Recognition of a BrnT family toxin by an antibody Fv

A tryptophan on a strand of this BrnT family toxin from Pseudomonadota offers a binder a broad aromatic face and a hydrogen-bond donor in one side chain. Around it lie nonpolar strand residues, glutamates and loops with accessible backbone. All structures and outcomes described here were computed, and none was measured.

Target: MSDPDYEWDAAKAKQNLAKHGVPFETVTGFDWRTAIEAEDTRYDYGETRMQALGKIDGRYHVLVYAWRGDRIRVISLRKANRREIP

Starting Fv, VH followed by VL: VH: EVQLQQSGAELVKPGSSVKISCKTSGDTFTRHSINWVKQSHGKSLEWIGNINLYYGETRYNQKFKGKATLTVDKSSSTAYIQLNSLTSEDSAVYYCARRSDSSDWLLAAALAYWGQGTTLTVSS VL: DIVMTQSPASLSASVGDTVTITCRASEFFEFQLTWYQQKQGGSPQLLVYAVDNLYDAVPSRFSGSGSGTQFSLKINRLQPEDFGTYYCQHKYMHPIAFGGGTKLEIK

Folding the sequences together gives this model.
Amino acid sequence: MSDPDYEWDAAKAKQNLAKHGVPFETVTGFDWRTAIEAEDTRYDYGETRMQALGKIDGRYHVLVYAWRGDRIRVISLRKANRREIP
Amino acid sequence: EVQLQQSGAELVKPGSSVKISCKTSGDTFTRHSINWVKQSHGKSLEWIGNINLYYGETRYNQKFKGKATLTVDKSSSTAYIQLNSLTSEDSAVYYCARRSDSSDWLLAAALAYWGQGTTLTVSS
Amino acid sequence: DIVMTQSPASLSASVGDTVTITCRASEFFEFQLTWYQQKQGGSPQLLVYAVDNLYDAVPSRFSGSGSGTQFSLKINRLQPEDFGTYYCQHKYMHPIAFGGGTKLEIK
Repeated sequence: MSDPDYEWDAAKAKQNLAKHGVPFETVTGFDWRTAIEAEDTRYDYGETRMQALGKIDGRYHVLVYAWRGDRIRVISLRKANRREIP
Repeated sequence: EVQLQQSGAELVKPGSSVKISCKTSGDTFTRHSINWVKQSHGKSLEWIGNINLYYGETRYNQKFKGKATLTVDKSSSTAYIQLNSLTSEDSAVYYCARRSDSSDWLLAAALAYWGQGTTLTVSS
Repeated sequence: DIVMTQSPASLSASVGDTVTITCRASEFFEFQLTWYQQKQGGSPQLLVYAVDNLYDAVPSRFSGSGSGTQFSLKINRLQPEDFGTYYCQHKYMHPIAFGGGTKLEIK
């Protein structure tokens, strides 16, 4: 297994589902082998935040996360806009 | 203009340690990571790891865990790499590098800014 | 980890020639192939990003192409300033993977 383990805050997962219609549980299908990732430097989040563009079940999503050791803390998960798809 | 200035060449004996600096300028508030890259003479580039200048968080290539230690001095916008237990295999040019500020995902994945390199020679 | 294999390892060419350098990945990927140019005595410099996008003021005689596991850098009408070493690079989370380089020398 080469993909990381995930964790998240349950309240944030509910907010994300309400806002974006995407359950955090689907992150386990995120395809890291073909994803694009970059540091999110737009704001002072108090920690390094990352953005990744990748496919879940063939459809591009944007994942915002932070590292917790070798685990990924999921912060936001949404379907990508057409402008974001290469 | 973003600039990465590295400390000068080092000639050291086997078994010693060395600390190389990379000072960044041209940004007021940088939350970017500084990447460290090793270039062995006549060989490919190898990514060592990175460190976030603002938060001090590190990621390492597994190959270099135990060999390299990355630190920062946030007040001077300076990243450091310390190399321990040096052998002749550590003789190389060491670069620091950083991505562009661009919001374009495709460009942001590339290393747009490079330091001038620091030559390390480990000689018995 | 993805292994990037460049060929040829070295290449002799004349000013005015057209040359092609290839980079092969051990695994399929879509976007994150970057080319760097390193002139003798200098640092690597970003040349092409995301397979086929020219960085900054890079001359249009450079072009990148490829997909999947096979990528190429083409240089038309070689100029004296084009001689040096070229590296491809891929990023898959971590670590970043570089090719072994192609040294382009004047014939």

Numbering is sequential along each chain. Antibody residues carry the prefix VH or VL, and unprefixed residues belong to the target, whose strand tryptophan is W67. The heavy chain faced the stretch from E39 to T48, its CDR-H3 reached I36 and L53, and the light chain lay near W32, I36 and E37. Each mutant was made from the best design so far, the incumbent, and compared with it.

VH R59K + VH L106V gave a large predicted loss. In CDR-H2, the arginine had rested against W67 and hydrogen-bonded to the backbone of G69, while the CDR-H3 leucine had only grazed I36. The mutant could not be placed reliably on the target, so its contacts were unknown. Lysine keeps the charge but lacks the flat guanidinium group, a possible cause that the second substitution left unproven.

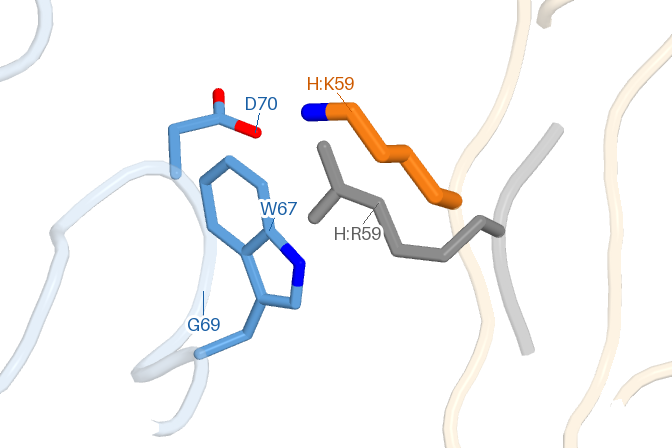
VH R59K near W67, G69 and D70, with the old side chain gray, the new one orange and target residues blue, as in all close-ups. Throughout, dashed lines are the polar contacts of just the one model drawn; a bond that most other predictions lack is treated as absent in the text.

VH N52L + VH R59A + VH W105L + VL M93V produced a predicted loss. VH L52 traded a hydrogen bond to T48 for packing against E39 and T48. VH A59 and VL V93 made no lasting contact, although both predecessors had touched W67. VH L105 still met L53 but no longer I36 or V62. The damage was too widespread to assign to one substitution.

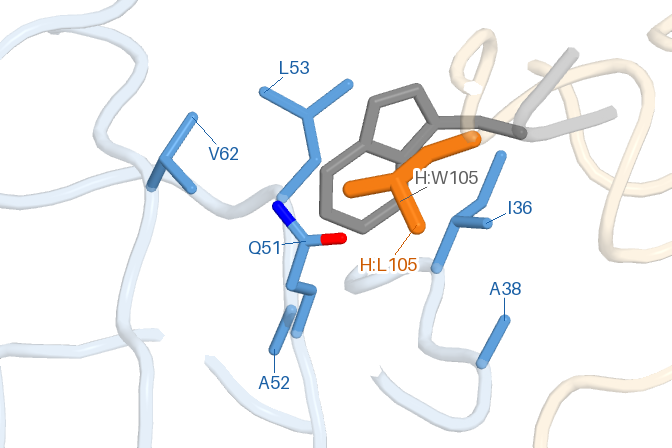
VH W105L among I36, A38, Q51, A52, L53 and V62.

A predicted loss followed from VH Y54N + VH R99Q + VH W105Y + VH A108F. The shorter VH N54 gave up a hydrogen bond to D44, and VH Q99 one to the E39 backbone. VH Y105 left the largely nonpolar patch around I36 and L53 and lay against E84. VH F108 made closer contact with A38, apparently too little to compensate.

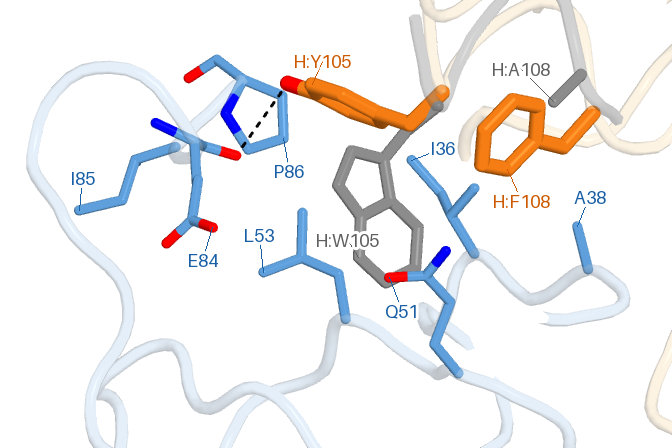
VH W105Y and VH A108F with I36, A38, Q51, L53 and E84.

VH R31Y + VH S33V + VH Y54V + VL F31S left the prediction essentially unchanged. The substitutions removed hydrogen bonds to the T41 and Y43 backbone, E39 and D44, along with light-chain packing at I36, Y60 and P86. However, VH Y31 settled against E39, and new hydrogen bonds joined VH T30 to T41 and both VH H32 and VH N52 to E39. This rearrangement may have offset the losses, but it was not kept.

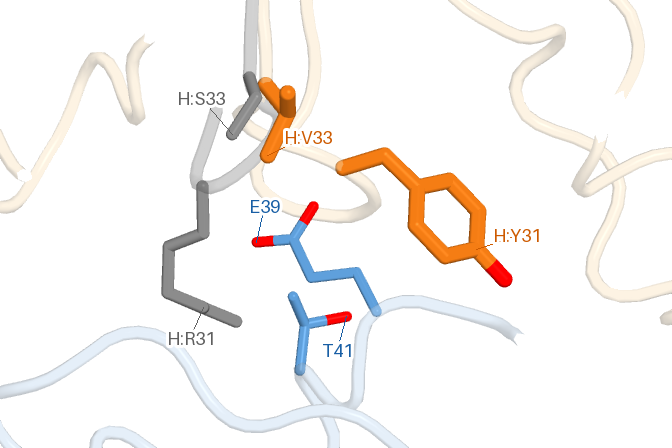
VH R31Y and VH S33V beside E39 and T41, with the old binder laid onto the new pose.

VL F31Y made no appreciable predicted difference. The CDR-L1 ring stayed against I36 and P86, and the added hydroxyl turned a packing contact with Y60 into a hydrogen bond. Such a bond competes with water and need not bring any net benefit.

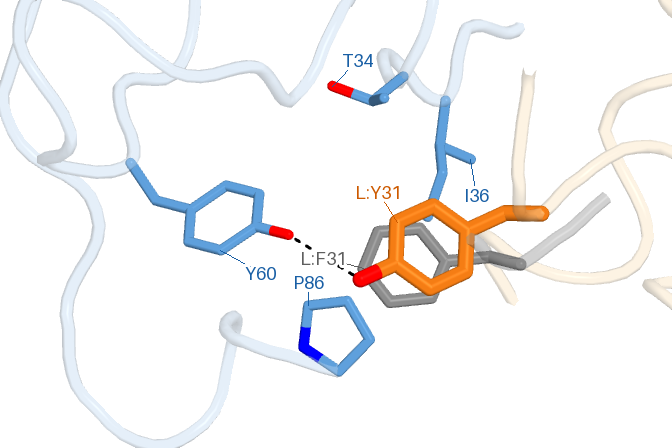
VL F31Y with T34, I36, Y60 and P86.

VH R31S + VH Y54K + VH A109Y + VL M93V led to a predicted loss. VH K54 formed a salt bridge with D44, and VH Y109 bonded to the E37 backbone. Against this, VH S31 lost the arginine's hold on T41, Y43 and D44. VL V93, in CDR-L3, touched W32 and W67 but lacked the methionine's contact with P4 and its backbone bond to E37. The new polar contacts seemingly did not make up for the shortened side chains.

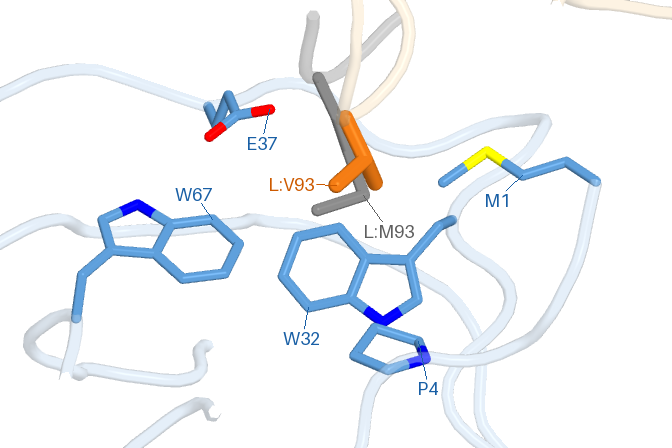
VL M93V with P4, W32, E37 and W67.

VH W105L on its own was neutral in the prediction, and the starting design remained the incumbent. Leucine preserved contact with I36, A52 and L53, exchanging Q51 and V62 for E37 and A38, while VH A109 closed against I36. The patch evidently accepted an aliphatic side chain, suggesting that the earlier loss involving this substitution owed more to its companions.

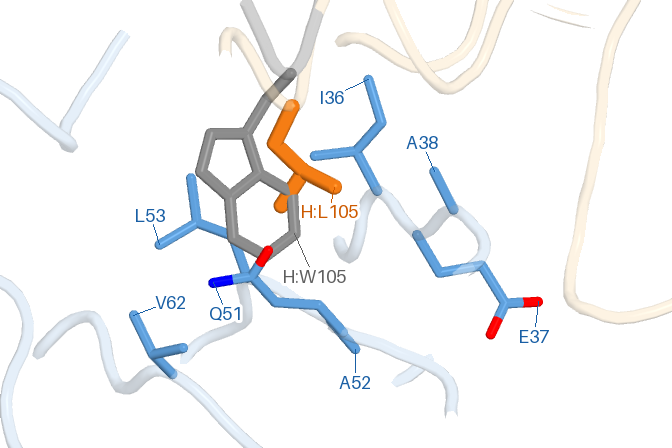
VH W105L among I36, E37, A38, Q51, A52, L53 and V62.

VH R59V caused a large predicted loss, and no dependable binding arrangement emerged. This time the arginine alone was changed. Valine is short and cannot hydrogen-bond through its side chain, so it presumably could not bridge W67 and the G69 backbone. The alanine mutant had stayed in place, however, so missing contacts did not fully explain the severity.

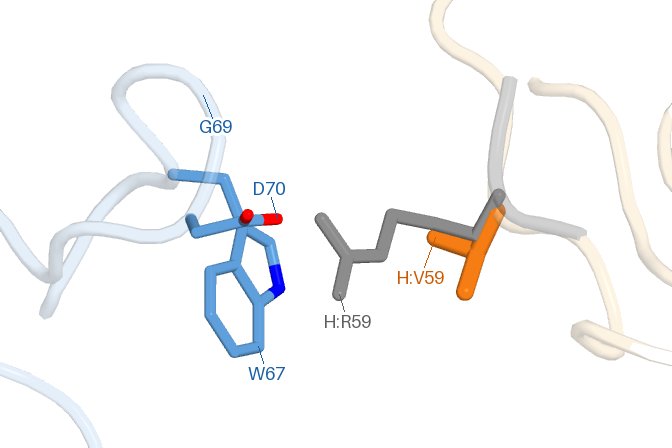
VH R59V near W67, G69 and D70, with the mutant laid onto the earlier design's pose.

VH R31K + VH S33L + VL M93L + VL H94S brought a predicted gain and became the incumbent. In CDR-H1, VH K31 lay against T41 and D44 without the arginine's backbone bonds. VH L33 kept its backbone bond to E39 and replaced the serine's side-chain bond with packing. VL L93 retained P4, W32, W67 and the backbone bond to E37, and VL S94 brushed E37 and W67, where histidine had made no persistent contact. CDR-H3 also drew against A38 and E39. Closer packing plausibly helped, though the comparison did not isolate any substitution.

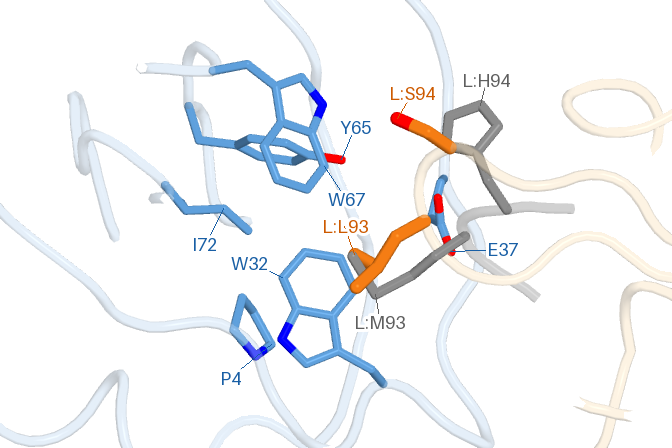
VL M93L and VL H94S with P4, W32, E37 and W67.

VL F28I + VL F31Y + VL L93Y + VL S94F resulted in a predicted loss. VL I28 gave up T34, and VL Y31 bonded to Y60 but left T34 and P86. VL Y93 reached Y65 and I72 at the cost of W67 and the backbone bond to E37, while VL F94 only skimmed D70. Two aromatic rings may have been too bulky for this part of CDR-L3.

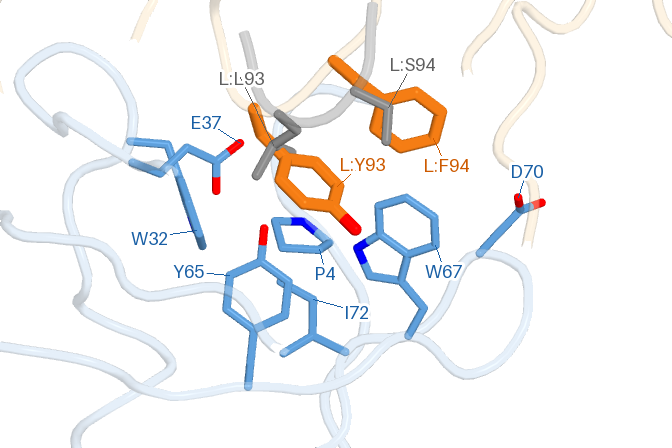
VL L93Y and VL S94F with P4, W32, E37, Y65, W67, D70 and I72.

VH A108L yielded a predicted gain and was carried forward. Both alanine and leucine touched A38, whose small side chain leaves room for a larger partner. Elsewhere, VH L33 reached M50, VH H32 met T41 and VH R99 met A38, while VH W105 left A38 and VL F31 left T34. Leucine probably filled spare space and settled the neighbouring loops.

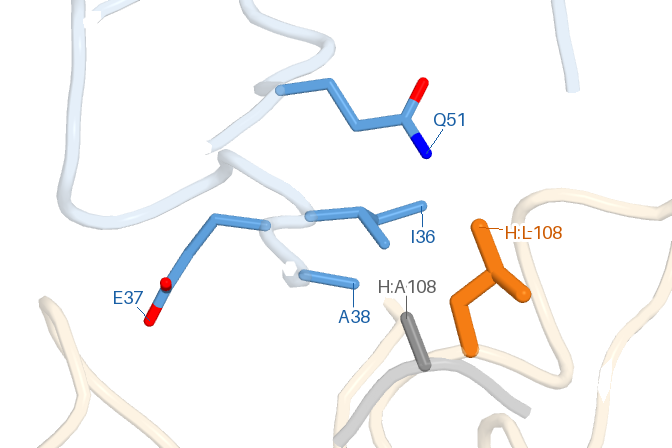
VH A108L with I36, E37, A38 and Q51.

With VL F31Y + VL P95L came a predicted gain, and the pair entered the incumbent. The tyrosine kept I36 and P86, added T34 and bonded to Y60. Neither residue at VL 95 engaged the target. VL I2 and VL E27 now reached M1, the latter abandoning a salt bridge with R33, and VH L106 met I36. Since the tyrosine alone had been neutral in the starting design, the gain may have depended on the newer background or on freeing CDR-L3 from the proline.

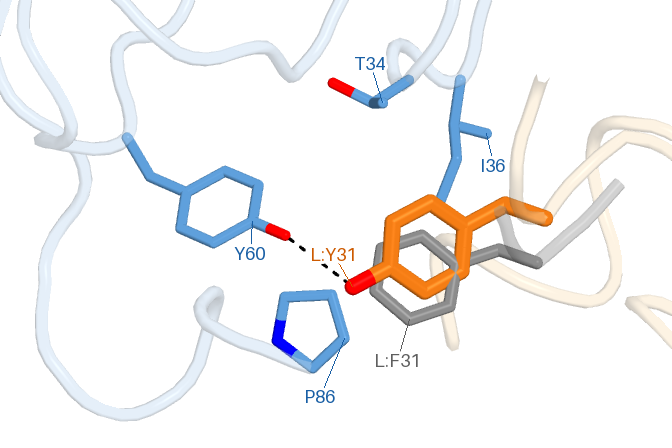
VL F31Y with T34, I36, Y60 and P86.

Reversing an earlier substitution, VH L33S gave a predicted loss. Serine restored the side-chain hydrogen bond to E39 but surrendered packing against E39 and M50, and VH R99 lost its salt bridge with E39. New hydrogen bonds to D44 and T41 did not compensate. The leucine probably served both to cover M50 and to hold E39 beside the arginine.

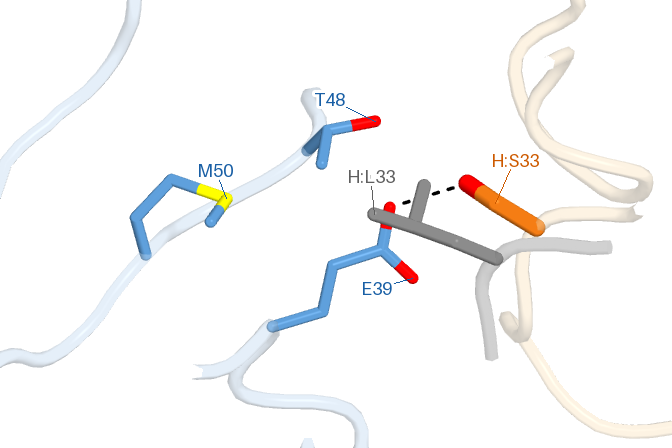
VH L33S with E39, T48 and M50.

The prediction held about level for VH L106I + VH A109P + VL F29L + VL Y31R, and the incumbent stood. VH I106 loosened from I36 and P86, VL R31 lost all the tyrosine's contacts, and VL L29 remained peripheral. In return, VH P109 pressed against I36, VH W105 bonded to E84, and VL E30 paired with K55. This edge of the site appeared to permit several arrangements.

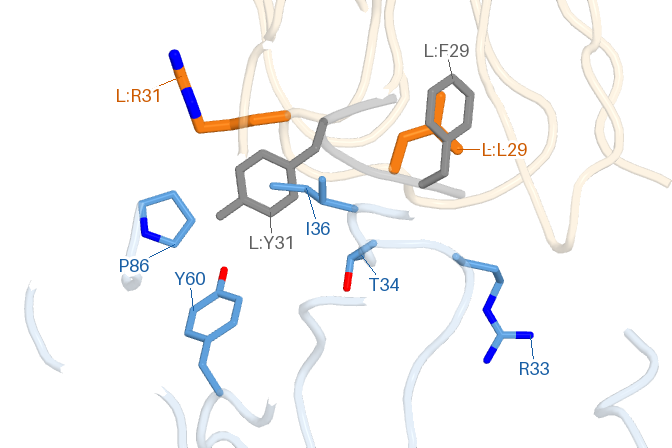
VL Y31R and VL F29L with R33, T34, I36, Y60 and P86.

VH R99L incurred a predicted loss. The CDR-H3 arginine had touched A38 and held E39 by packing, a salt bridge and a bond to its backbone. Leucine preserved only the packing against E39. Although VH H32 gained a hydrogen bond to the glutamate, a neutral partner was apparently a poor replacement for the positive charge.

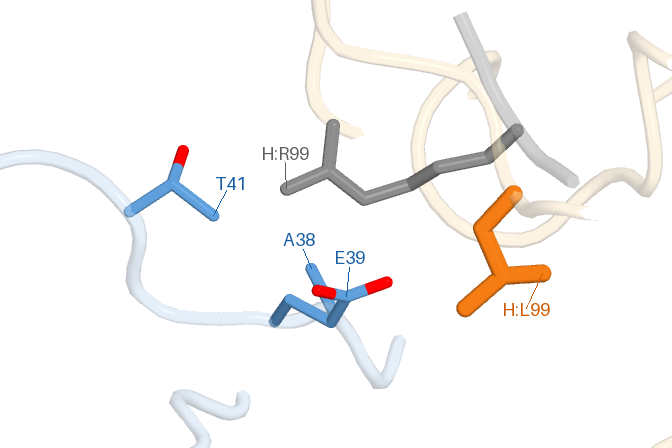
VH R99L with A38, E39 and T41.

VH K31R amounted to a predicted tie, and lysine stayed. Both long, positive side chains lay along T41, Y43 and D44, with arginine adding a bond to the Y43 backbone. That bond brought no evident benefit, so the earlier switch to lysine was unlikely to have driven the gain it accompanied.

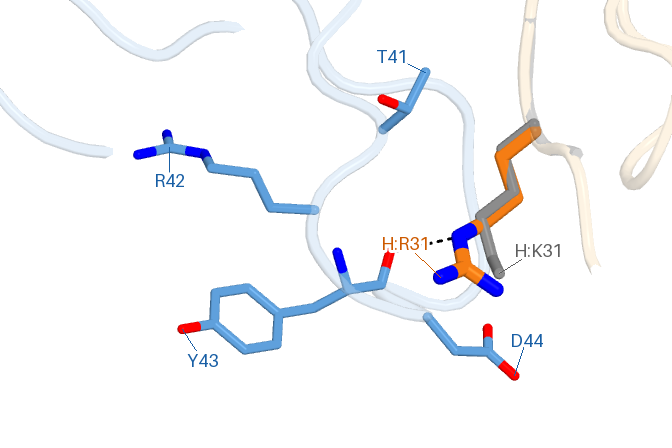
VH K31R with T41, R42, Y43 and D44.

For VH K31H + VH R59N the result was a predicted loss. Histidine touched D44 and bonded to the Y43 backbone but lost T41. Asparagine reached neither W67 nor G69. The earlier mutants made the missing arginine the likelier cause, although histidine may have contributed.

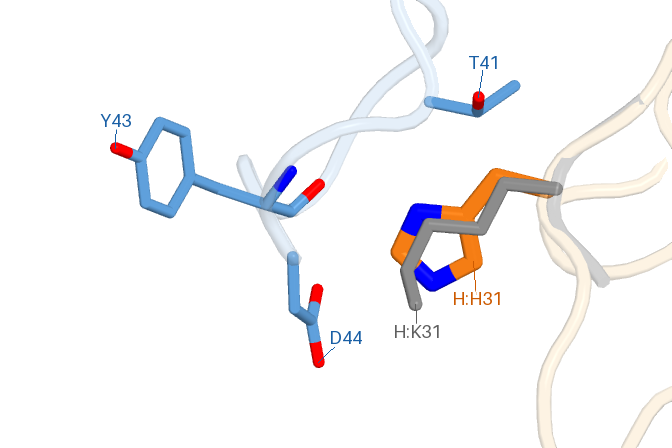
VH K31H with T41, Y43 and D44.

VH D101L + VH W105V suffered a large predicted loss. The aspartate had scarcely touched T41, and its replacement made no sustained contact. Valine only brushed I36 and L53, where tryptophan had spread from I36 to V62 and E84, and VH L106 also lost I36. Valine was probably too short for a patch that leucine had managed to cover, though removing the aspartate could also have disturbed CDR-H3.

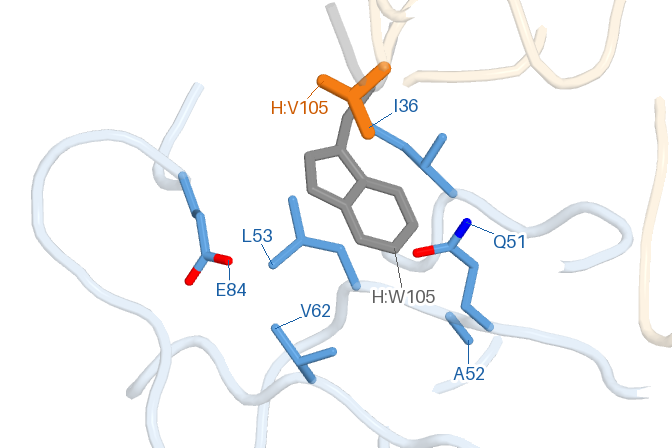
VH D101L's companion substitution, VH W105V, with I36, Q51, A52, L53, V62 and E84.

The best design overall combined VH R31K + VH S33L + VH A108L + VL F31Y + VL M93L + VL H94S + VL P95L. It showed a large predicted gain over the start and a confidently modelled interface.

Final Fv: VH: EVQLQQSGAELVKPGSSVKISCKTSGDTFTKHLINWVKQSHGKSLEWIGNINLYYGETRYNQKFKGKATLTVDKSSSTAYIQLNSLTSEDSAVYYCARRSDSSDWLLLAALAYWGQGTTLTVSS VL: DIVMTQSPASLSASVGDTVTITCRASEFFEYQLTWYQQKQGGSPQLLVYAVDNLYDAVPSRFSGSGSGTQFSLKINRLQPEDFGTYYCQHKYLSLIAFGGGTKLEIK

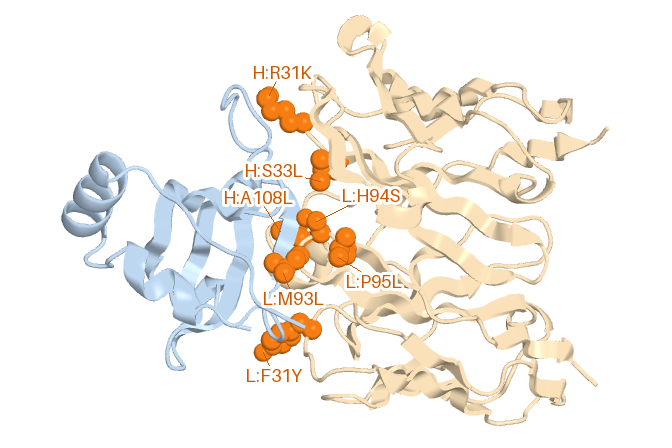
The final complex, with the target pale blue, the binder pale orange and side chains that differ from the start as orange spheres.

Against this target, the predictions favored arginine at VH 59 to span W67 and the G69 backbone; every mutant lacking it lost ground, even with lysine. E39 was best served by arginine at VH 99 together with leucine at VH 33, which also covered M50. The patch around I36 and L53 suited a large nonpolar residue at VH 105, tryptophan or, in the starting design, leucine, whereas valine and tyrosine appeared only in losing combinations. Leucine at VH 108 was preferred to alanine over A38.

The favored light chain placed leucine at VL 93 against P4, W32 and W67, beside a small serine at VL 94, with both backbones bonded to E37. Valine at VL 93 and paired aromatics there and at VL 94 accompanied predicted losses. VH N52, VH Y55 and VH E57 maintained hydrogen bonds along D44 to T48, while VH 31 accepted lysine or arginine and VL 31 tolerated varied side chains. Overall, the predictions favored keeping both arginine anchors and filling the nonpolar space around them, and argued against trading that packing for extra hydrogen bonds.